# Pairing a minibinder with a strand of an MPN domain

An exposed β-strand offers backbone hydrogen bonds, but water satisfies those too. A binder must both align with the strand and bury the side chains around it. On the MPN domain-containing protein from Methanocalculus sp. MSAO_Arc2, that meant covering leucines, isoleucines and a tryptophan while accommodating charged neighbors.

Target sequence: MTGFFMMVCDGGNPPARLEHHLRITNPDDAIGILKEWYRDKPQEAVCTITLDGAHQVIAIRLVTIGLVNQSQIHPREIFRGAVADNACSVMIAHNHPSGNLAPSSDDIAVAKKLQEAGEILGIRLLDSLIISGDDFKSMHGEGYF

Starting minibinder, 81 residues: SPFPKIIYQLGPNGEIILRVEAVPEEPGSERERLRYVAVVLRPDSRQVVYADTLDDAIRKVEEEVGLDASLFRAFFEAATQ

Predicted structure:
């Protein structure tokens, strides 16, 4: 923690701390961070974003590269990091290299399982995003869970 | 740390943690600068890489690990708006 010794006063104000906070309050905020990275990925990749009580990003985790299915995306893998971060909530995202934004039955089953685990742990799953090119689908916003 | 971080999971027992920290510009200085840190954790090793710029951090991680660290760049550029 570098707080007070960083605060340089320009006319009596405390020195500016070198702090950076990134807030995510809607799916578009998350897409703004992730879409460029996902733009040309040839394989499915899963990312998680952990948030504090002020919706500020704690960490972005690249969880898997390659196959994405129910056996590879278990609640313990998602929530171990969220617990370690003391997160209040978590968002997940993955891409469909095919360009098809429609969630698979596995995508839906995983999102529901993670939602249930989040309710038990007190770490809410805010959304599961499917990203392809410049487009995305919010699974929570579309009512899949 | 008030700075968000990026974590690349390398399977069950490995990870790369990309983060920033604020350090004094000089010993005793009240002004701070960013130092970029990559911690590479494997089951039998731990490496720490320091860089004074985001570009250097990205370059060092990609050279040392062979990973595409573009998510690290995109994330921290978005976070510094």
């Amino acid at each position: 923690m570098t707080g007070f010794f960083m605060m340089v006063c320009d006319g009596g104000n405390p020195p500016a701390r070198l702090e950076h906070h990134l807030r995510i309050t809607n799916p578009d905020d998350a897409i703004g961070i992730l879409k460029e990275w996902y733009r040309d990925k040839p394989q499915e990749a899963v990312c998680t974003i952990t948030l504090d009580g002020a919706h500020q990003v704690i960490a972005i985790r690249l969880v898997t590269i390659g196959l994405v299915n129910q056996s590879q995306i278990h609640p313990r893998e998602i929530f171990r990091g969220a617990v370690a971060d003391n997160a209040c909530s978590v968002m997940i995202a993955h891409n469909h290299p095919s360009g098809n934004l429609a969630p698979s039955s596995d995508d839906i089953a995983v999102a529901k399982k993670l939602q249930e685990a989040g309710e038990i742990l007190g770490i809410r799953l805010l959304d599961s995003l499917i990203i392809s090119g410049d487009d995305f689908k919010s699974m929570h916003g579309e009512g899949y869970f | 740390s008030p700075f968000p971080k990026i974590i690349y999971q390398l399977g069950p027992n490995g990870e790369i943690i990309l983060r920033v920290e604020a350090v004094p510009e000089e010993p005793g200085s009240e002004r701070e600068r960013l130092r970029y840190v990559a911690v590479v954790l494997r089951p039998d090793s731990r490496q720490v890489v320091y860089a004074d710029t985001l570009d250097d951090a990205i370059r060092k991680v990609e050279e040392e690990v062979g990973l595409d660290a573009s998510l690290f760049r995109a994330f921290f550029e978005a976070a510094t708006q």

All structures and outcomes here were computed rather than measured, with each effect judged by comparing predicted interfaces.

In the starting model, Lys5, Ile7 and Gln9 of the binder's first strand paired with the backbone of target Ile58, Ile60 and Leu62. Binder Phe3, Glu32 and Leu34 gathered around Leu18 in a target loop. From the binder's second helix, Phe75 reached a hydrophobic patch of target Leu22, Ile33, Val57 and Ile60. Just before that helix, binder Leu71 lay against target Trp37, and binder Asp68 formed a salt bridge with target Lys41.

## P2V/Q9F/E30L

The P2V/Q9F/E30L mutant was predicted to bind far worse than the starting design and could not be placed reliably. Binder Gln9 had paired with target Leu62 and leaned on Val63, whereas the two mutated loop residues made little or no contact. A bulky ring may have disturbed the pairing, though the loss of proline's rigidity could also have mattered.

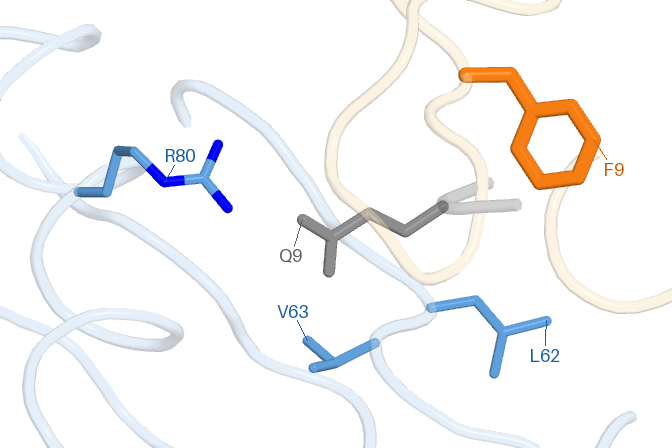
Q9F is shown with the old side chain in gray, the new one in orange, and target Leu62, Val63 and Arg80 in blue. Throughout, dashed lines are the polar contacts of just the one model drawn; some don't hold up in repeat predictions, and the text doesn't count them.

## F3Y/Q9M/A22G/A74L

F3Y/Q9M/A22G/A74L scored far below the starting design, with no dependable binding mode. Binder Phe3 had covered target Leu18, Glu19 and His20, and Gln9 belonged to the paired strand. Either change might have been costly, as might a flexible glycine in the second strand or added bulk near target Ile33.

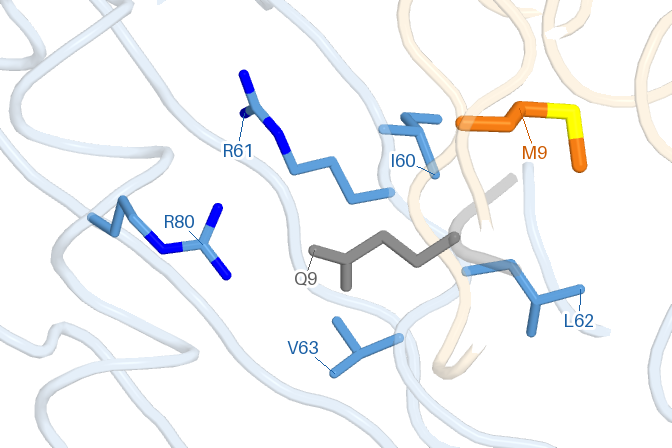
Q9M is shown beside target Arg61, Leu62, Val63 and Arg80.

## P2N/P4Y/T80S

P2N/P4Y/T80S was strongly disfavored by the calculation, which left the binder's position uncertain. Binder Pro4 had rested on target Val57, while Pro2 and Thr80 of the binder only grazed target His20. Removing both prolines plausibly loosened the loop leading into the paired strand.

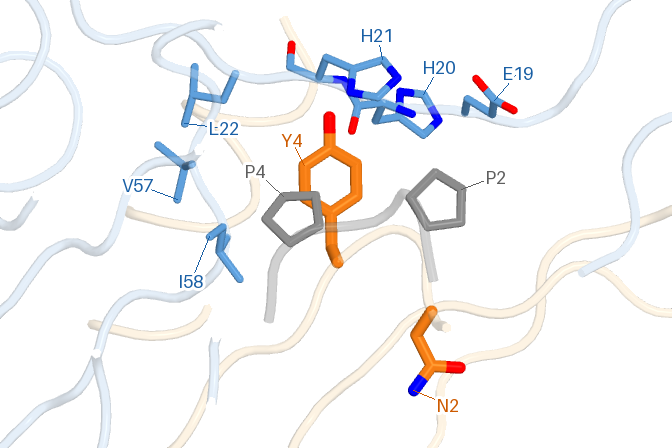
P4Y and P2N are shown with target His20, Leu22 and Val57.

## Q9H/E30D/E32I

With Q9H/E30D/E32I, predicted binding was much worse than at the start, and no clear complex emerged. Besides altering the paired strand, this mutant replaced binder Glu32, which had lain against target Leu18. Isoleucine might seem a natural partner for leucine, but its branched shape may not reproduce the reach of glutamate.

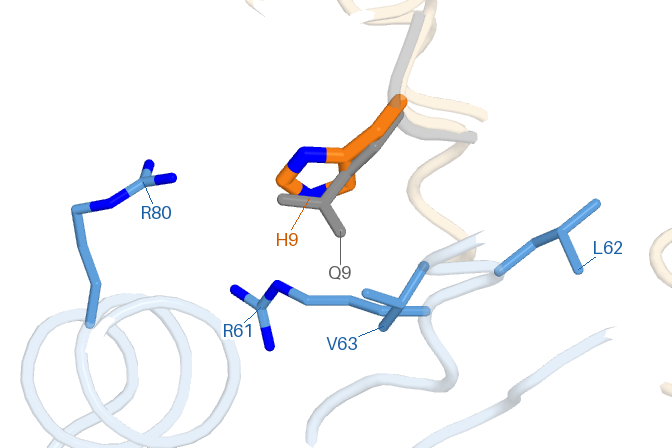
Q9H is shown among target Arg61, Leu62, Val63 and Arg80.

## Q9E/L10Q

Q9E/L10Q was predicted to bind better and became the best design so far. In a shifted pose, binder Glu9 retained the backbone hydrogen bond to target Leu62 and added a salt bridge to target Arg80. Binder position 10 made no lasting contact before or after. The new charge pair was therefore the likelier cause, although the mutations were not separated and both were carried forward.

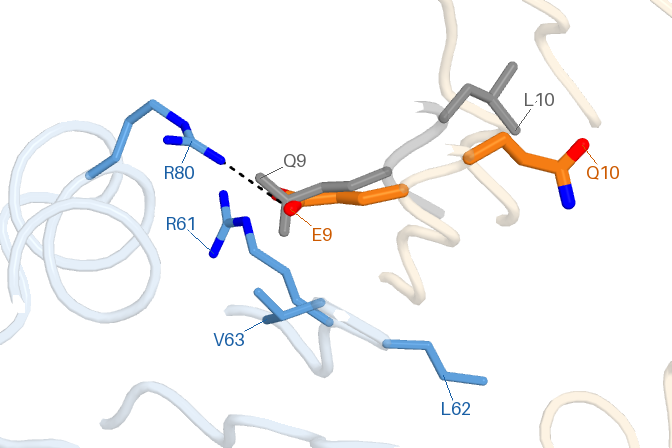
Q9E and L10Q are shown with target Arg61, Leu62, Val63 and Arg80.

## Y8L/A22L/A79S

Y8L/A22L/A79S was predicted to destabilize the complex severely relative to the best design so far. Binder Tyr8 had contacted target Leu62, and binder Ala79 now sat against target His20. Losing the ring and adding a hydroxyl may have weakened this packing, while leucine could have crowded the second strand. No trustworthy pose was available to distinguish these explanations.

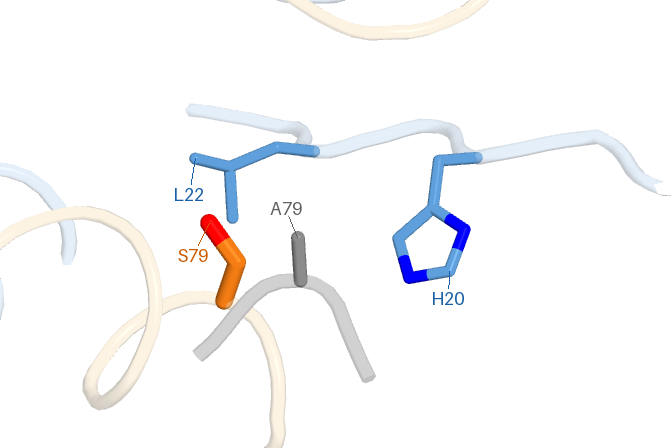
A79S is shown near target His20 and Leu22.

## I6R/Y8F/E9D/F75H

The I6R/Y8F/E9D/F75H combination was computed to be highly unfavorable, and its docking was unresolved. It put a charge where binder Ile6 had brushed target Ile60, and a polar ring where binder Phe75 met target Leu22. Both are expensive to bury. The shorter aspartate may also have struggled to reach target Arg80.

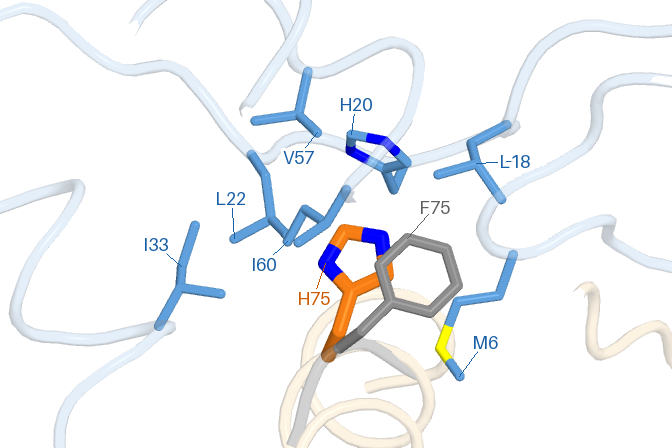
F75H is shown with target Leu22, Ile33, Val57 and Ile60.

## F3L/I6V/I7L/L34H

F3L/I6V/I7L/L34H scored far below the best design so far and gave no credible placement. Binder Ile7 had hydrogen-bonded to the backbone of target Ile60 and Leu62, and leucine, lacking β-branching, may have supported that strand less well. The mutant also removed the binder's Phe3 ring from target Leu18 and His20, so several modest changes could have added up.

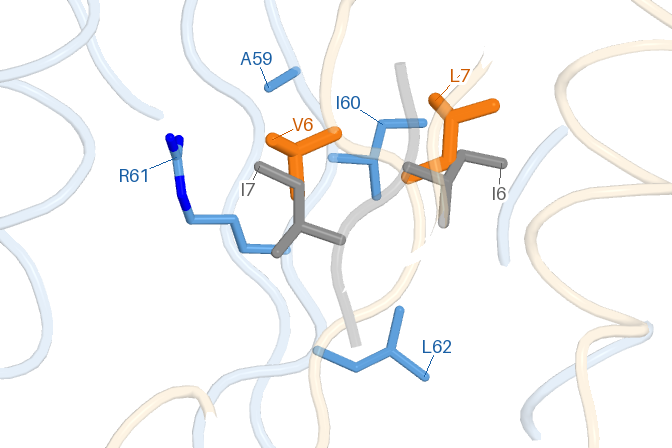
I7L and I6V are shown along target Ala59, Ile60, Arg61 and Leu62.

## I7W/D68Y/F75A

For I7W/D68Y/F75A, the prediction was much poorer binding, without a well-defined complex. Each mutation altered a contact: binder Ile7 lay against target Arg61, binder Asp68 paired with target Lys41, and binder Phe75 touched target Leu22. Crowding, a missing charge and a hydrophobic cavity were all plausible costs.

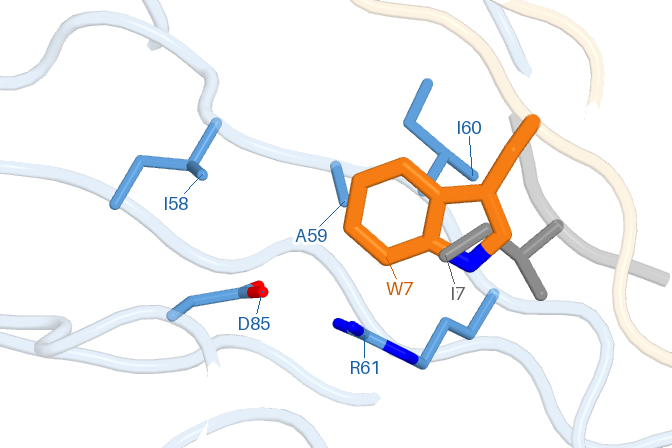
I7W is shown with target Ala59, Ile60, Arg61 and Asp85.

## E9N/E30D/A78V

E9N/E30D/A78V was heavily disfavored by the calculation. The binder moved, and its Asn9 only skimmed target Leu62 and Val63, without the former backbone bond or salt bridge. Binder Phe3 also left target Leu18. Binder Val78 did settle against target Ile33, and binder Asp30 grazed target Ala16, but these gains apparently could not offset the losses.

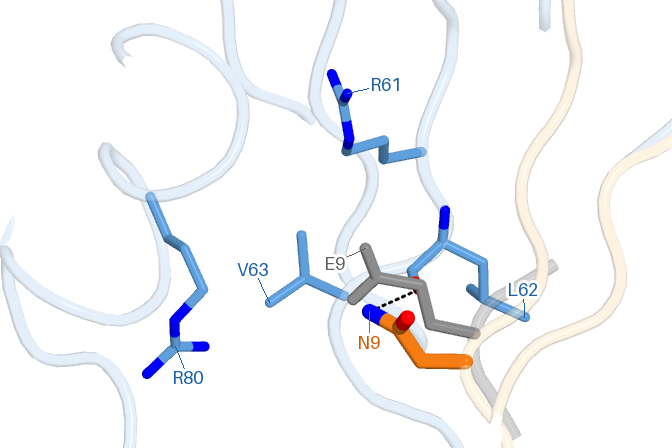
E9N is shown beside target Arg61, Leu62, Val63 and Arg80.

## P2R/E62K/L71P

P2R/E62K/L71P was predicted to stabilize the complex greatly, and all three mutations joined the best design so far. Binder Leu71 had contacted target Ile33, Leu34 and Trp37. In the shifted pose, its proline replacement met target Glu36 and Trp37, and neighboring binder Phe72 gained contacts with target Trp37 and Leu62. Proline may have shaped the loop to present that ring.

Binder Lys62 made no steady contact, and binder Arg2 lay against target Arg17 despite their like charges. The salt bridge from binder Asp68 to target Lys41 disappeared. Better hydrophobic burial seemed to outweigh these costs, though no mutation was tested alone.

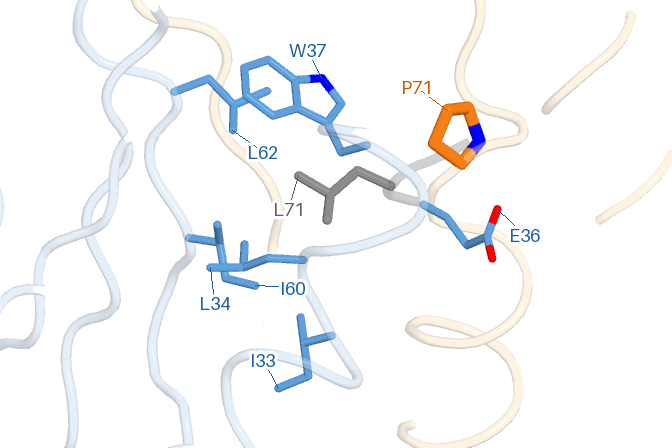
L71P is shown with target Ile33, Leu34, Glu36 and Trp37.

## F3H/Y8M

F3H/Y8M scored below the best design so far. Binder position 3 traded contact with target Glu19 for His20, while binder Met8 still reached target Leu62. Binder Arg2 even lost its close approach to the charge of target Arg17. These contacts did not readily explain the decline.

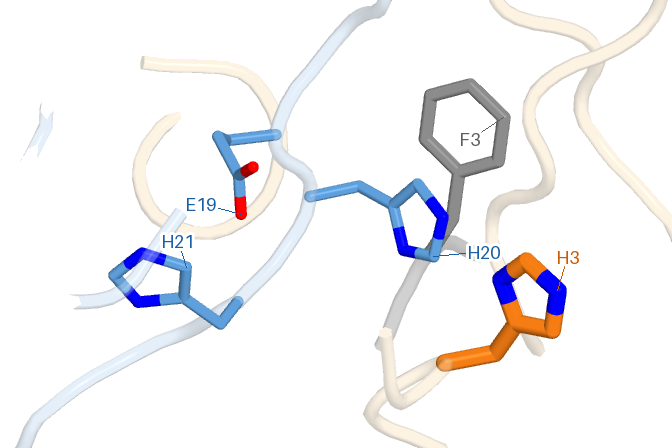
F3H is shown next to target Glu19, His20 and His21.

## R2Y/F75V

The R2Y/F75V mutant was predicted to bind worse. Binder Tyr2 looked comfortable, exchanging the like-charge encounter with target Arg17 for contact with target Pro15 and a hydrogen bond to target Asp52. However, binder Val75 reached only target Leu22, where phenylalanine had also spanned Ile33 and Ile60. Uncovering that patch probably cost more than the tyrosine returned.

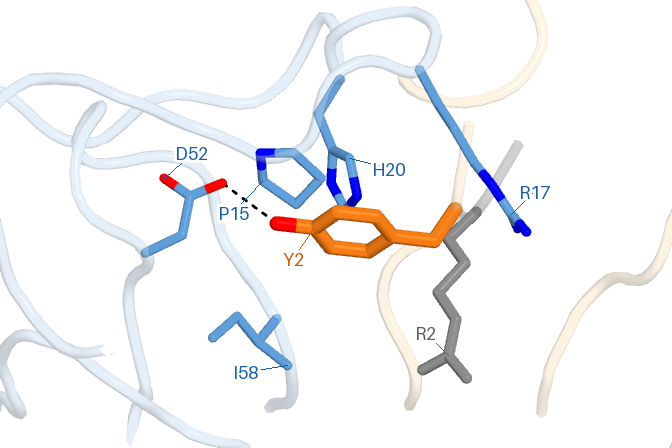
R2Y is shown with target Pro15, Arg17 and Asp52.

## G14K/V20P/D44N/D55E

G14K/V20P/D44N/D55E was computed to be favorable and was carried forward as the best design so far. None of these positions contacted the target steadily, before or after. Elsewhere, binder Ala22 gained contact with target Leu18, binder Glu32 formed a backbone hydrogen bond with target Ala16, and binder Phe75 reached target Val57, while binder Phe3 left target Glu19. The effect was presumably indirect, through adjustments in the binder's fold, and could not be assigned to one mutation.

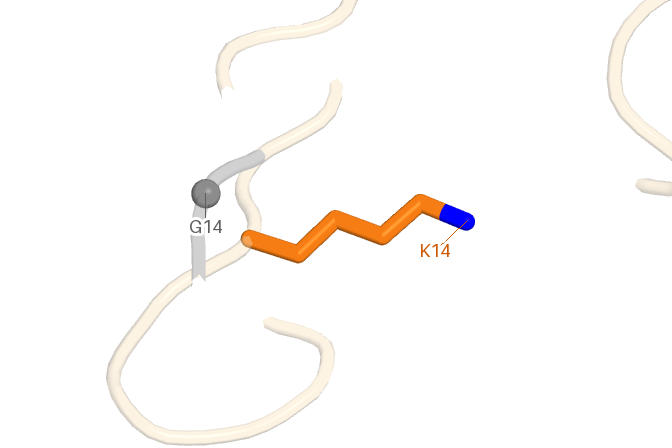
G14K is shown with no target residue near enough to be drawn.

## E9L/L34Q

E9L/L34Q was predicted to destabilize the complex sharply, leaving no reliable pose. By this stage, binder Glu9 formed its salt bridge with target Arg61, and binder Leu34 rested on target Leu18. The mutations put a hydrocarbon beside the arginine and an amide beside the leucine, a likely mismatch at both sites.

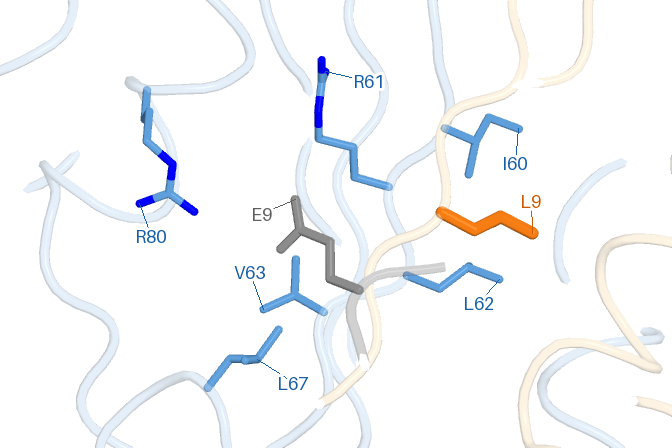
E9L is shown among target Arg61, Leu62, Val63 and Arg80.

## P4I/I6V

P4I/I6V scored far below the best design so far, and its orientation was uncertain. Binder Pro4 had fitted against target His20 and Val57, and binder Ile6 against target Ile60 and Leu62. Both replacements were still hydrophobic, which suggested that backbone restraint, side-chain reach or both mattered here.

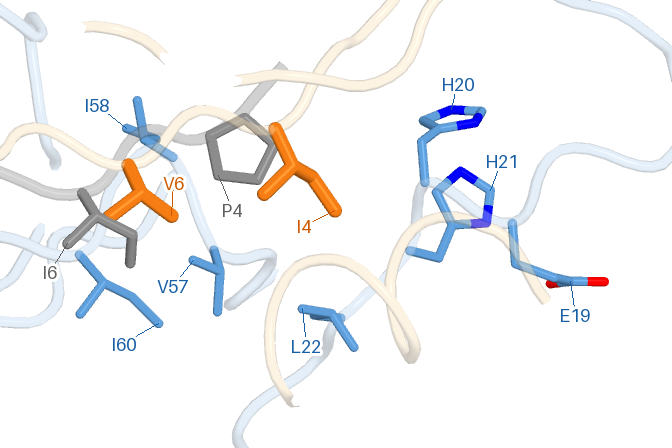
P4I and I6V are shown with target His20, Val57 and Ile60.

## R2H/P4D/R33M/F72Y

R2H/P4D/R33M/F72Y was computed to be very unfavorable, with no convincing bound arrangement. Binder Arg2 had hydrogen-bonded to the backbone of target Leu18, a residue that binder Arg33 only brushed. Aspartate introduced a charge near target Val57, and tyrosine added a hydroxyl to the ring that met target Trp37 and Leu62. Burying either group could have been costly.

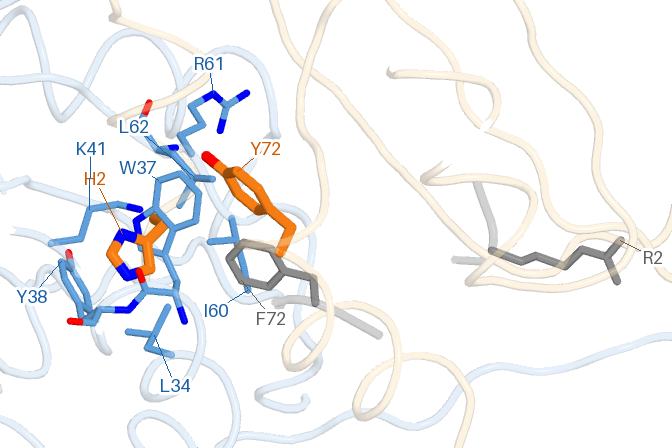
F72Y and R2H are shown with target Leu34, Trp37, Tyr38 and Leu62.

## E9Y/A79M

With E9Y/A79M, the design was predicted to bind far worse and could not be positioned with confidence. Tyrosine removed the binder carboxylate that paired with target Arg61. Methionine may also have been too long for the place where binder Ala79 met target Leu22.

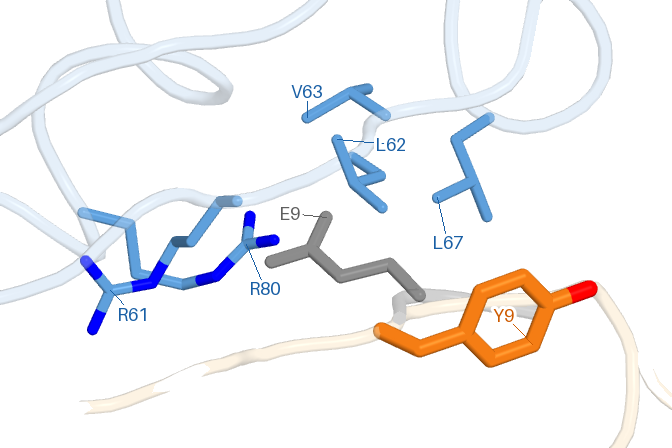
E9Y is shown beside target Arg61, Leu62, Val63 and Arg80.

## E32I/P71T

E32I/P71T was strongly disfavored by the calculation. Binder Glu32 had lain along target Arg17 and Leu18 and hydrogen-bonded to the backbone of target Ala16 and Leu18. Isoleucine kept none of this in the shifted pose, and binder Arg2 and Phe3 also lost contacts with that loop. Binder Thr71 retained target Trp37 but not Glu36. A new contact between binder Gln10 and target Thr64 evidently did not compensate.

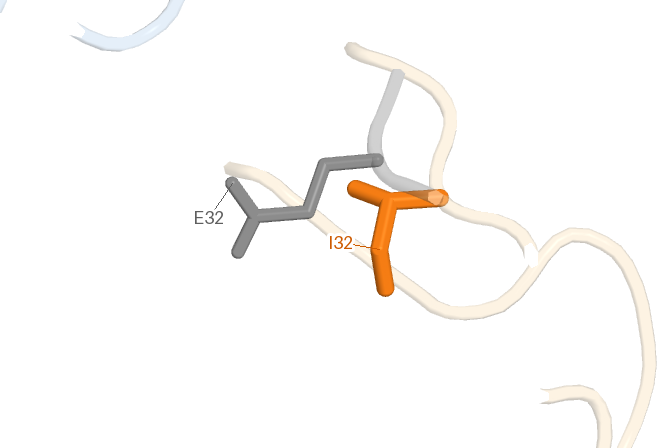
E32I is shown with no target residue within drawing range.

## What this target wants from a binder

The best design overall carried P2R/Q9E/L10Q/G14K/V20P/D44N/D55E/E62K/L71P. It was predicted to bind far better than the starting design, with a confidently modelled interface.

Final sequence: SRFPKIIYEQGPNKEIILRPEAVPEEPGSERERLRYVAVVLRPNSRQVVYADTLEDAIRKVKEEVGLDASPFRAFFEAATQ

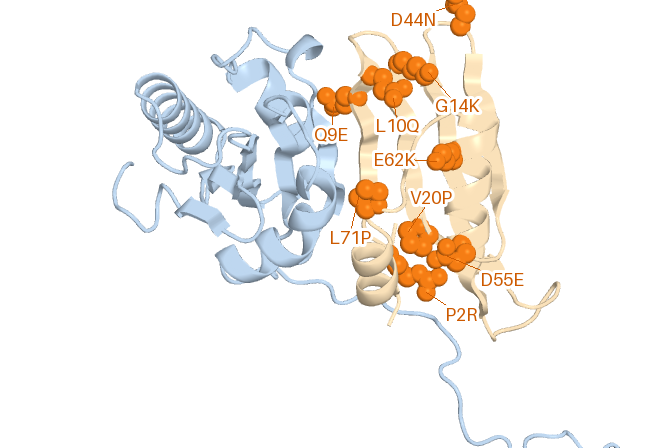
The final complex is shown with the target in pale blue, the binder in pale orange, and side chains that differ from the start as orange spheres.

The predictions favored a binder strand that paired with target Ile58, Ile60 and Leu62 through the backbone of binder positions 5, 7 and 9. Isoleucines at binder positions 6 and 7 and tyrosine at 8 supplied the packing. Glutamate was the favored choice at position 9, within reach of target Arg61 or Arg80. Every mutant that shortened or neutralized it scored far lower, though each carried other mutations.

Beside the strand, the calculation favored phenylalanine at binder position 75 over target Leu22, Ile33, Val57 and Ile60, a small alanine at 79, and binder Pro71 and Phe72 against target Trp37. The target loop from Ala16 to His20 was best served by packing from binder Phe3, Pro4, Ala22 and Leu34, with hydrogen bonds to its backbone from binder Arg2 and Glu32.

The predictions argued against shrinking the aromatic contacts, putting polar groups on the hydrophobic patches, or replacing binder Pro4 and Pro71. Positions away from the interface also appeared able to improve the fit. Because mutations always came in groups, these preferences remain inferences from computed complexes.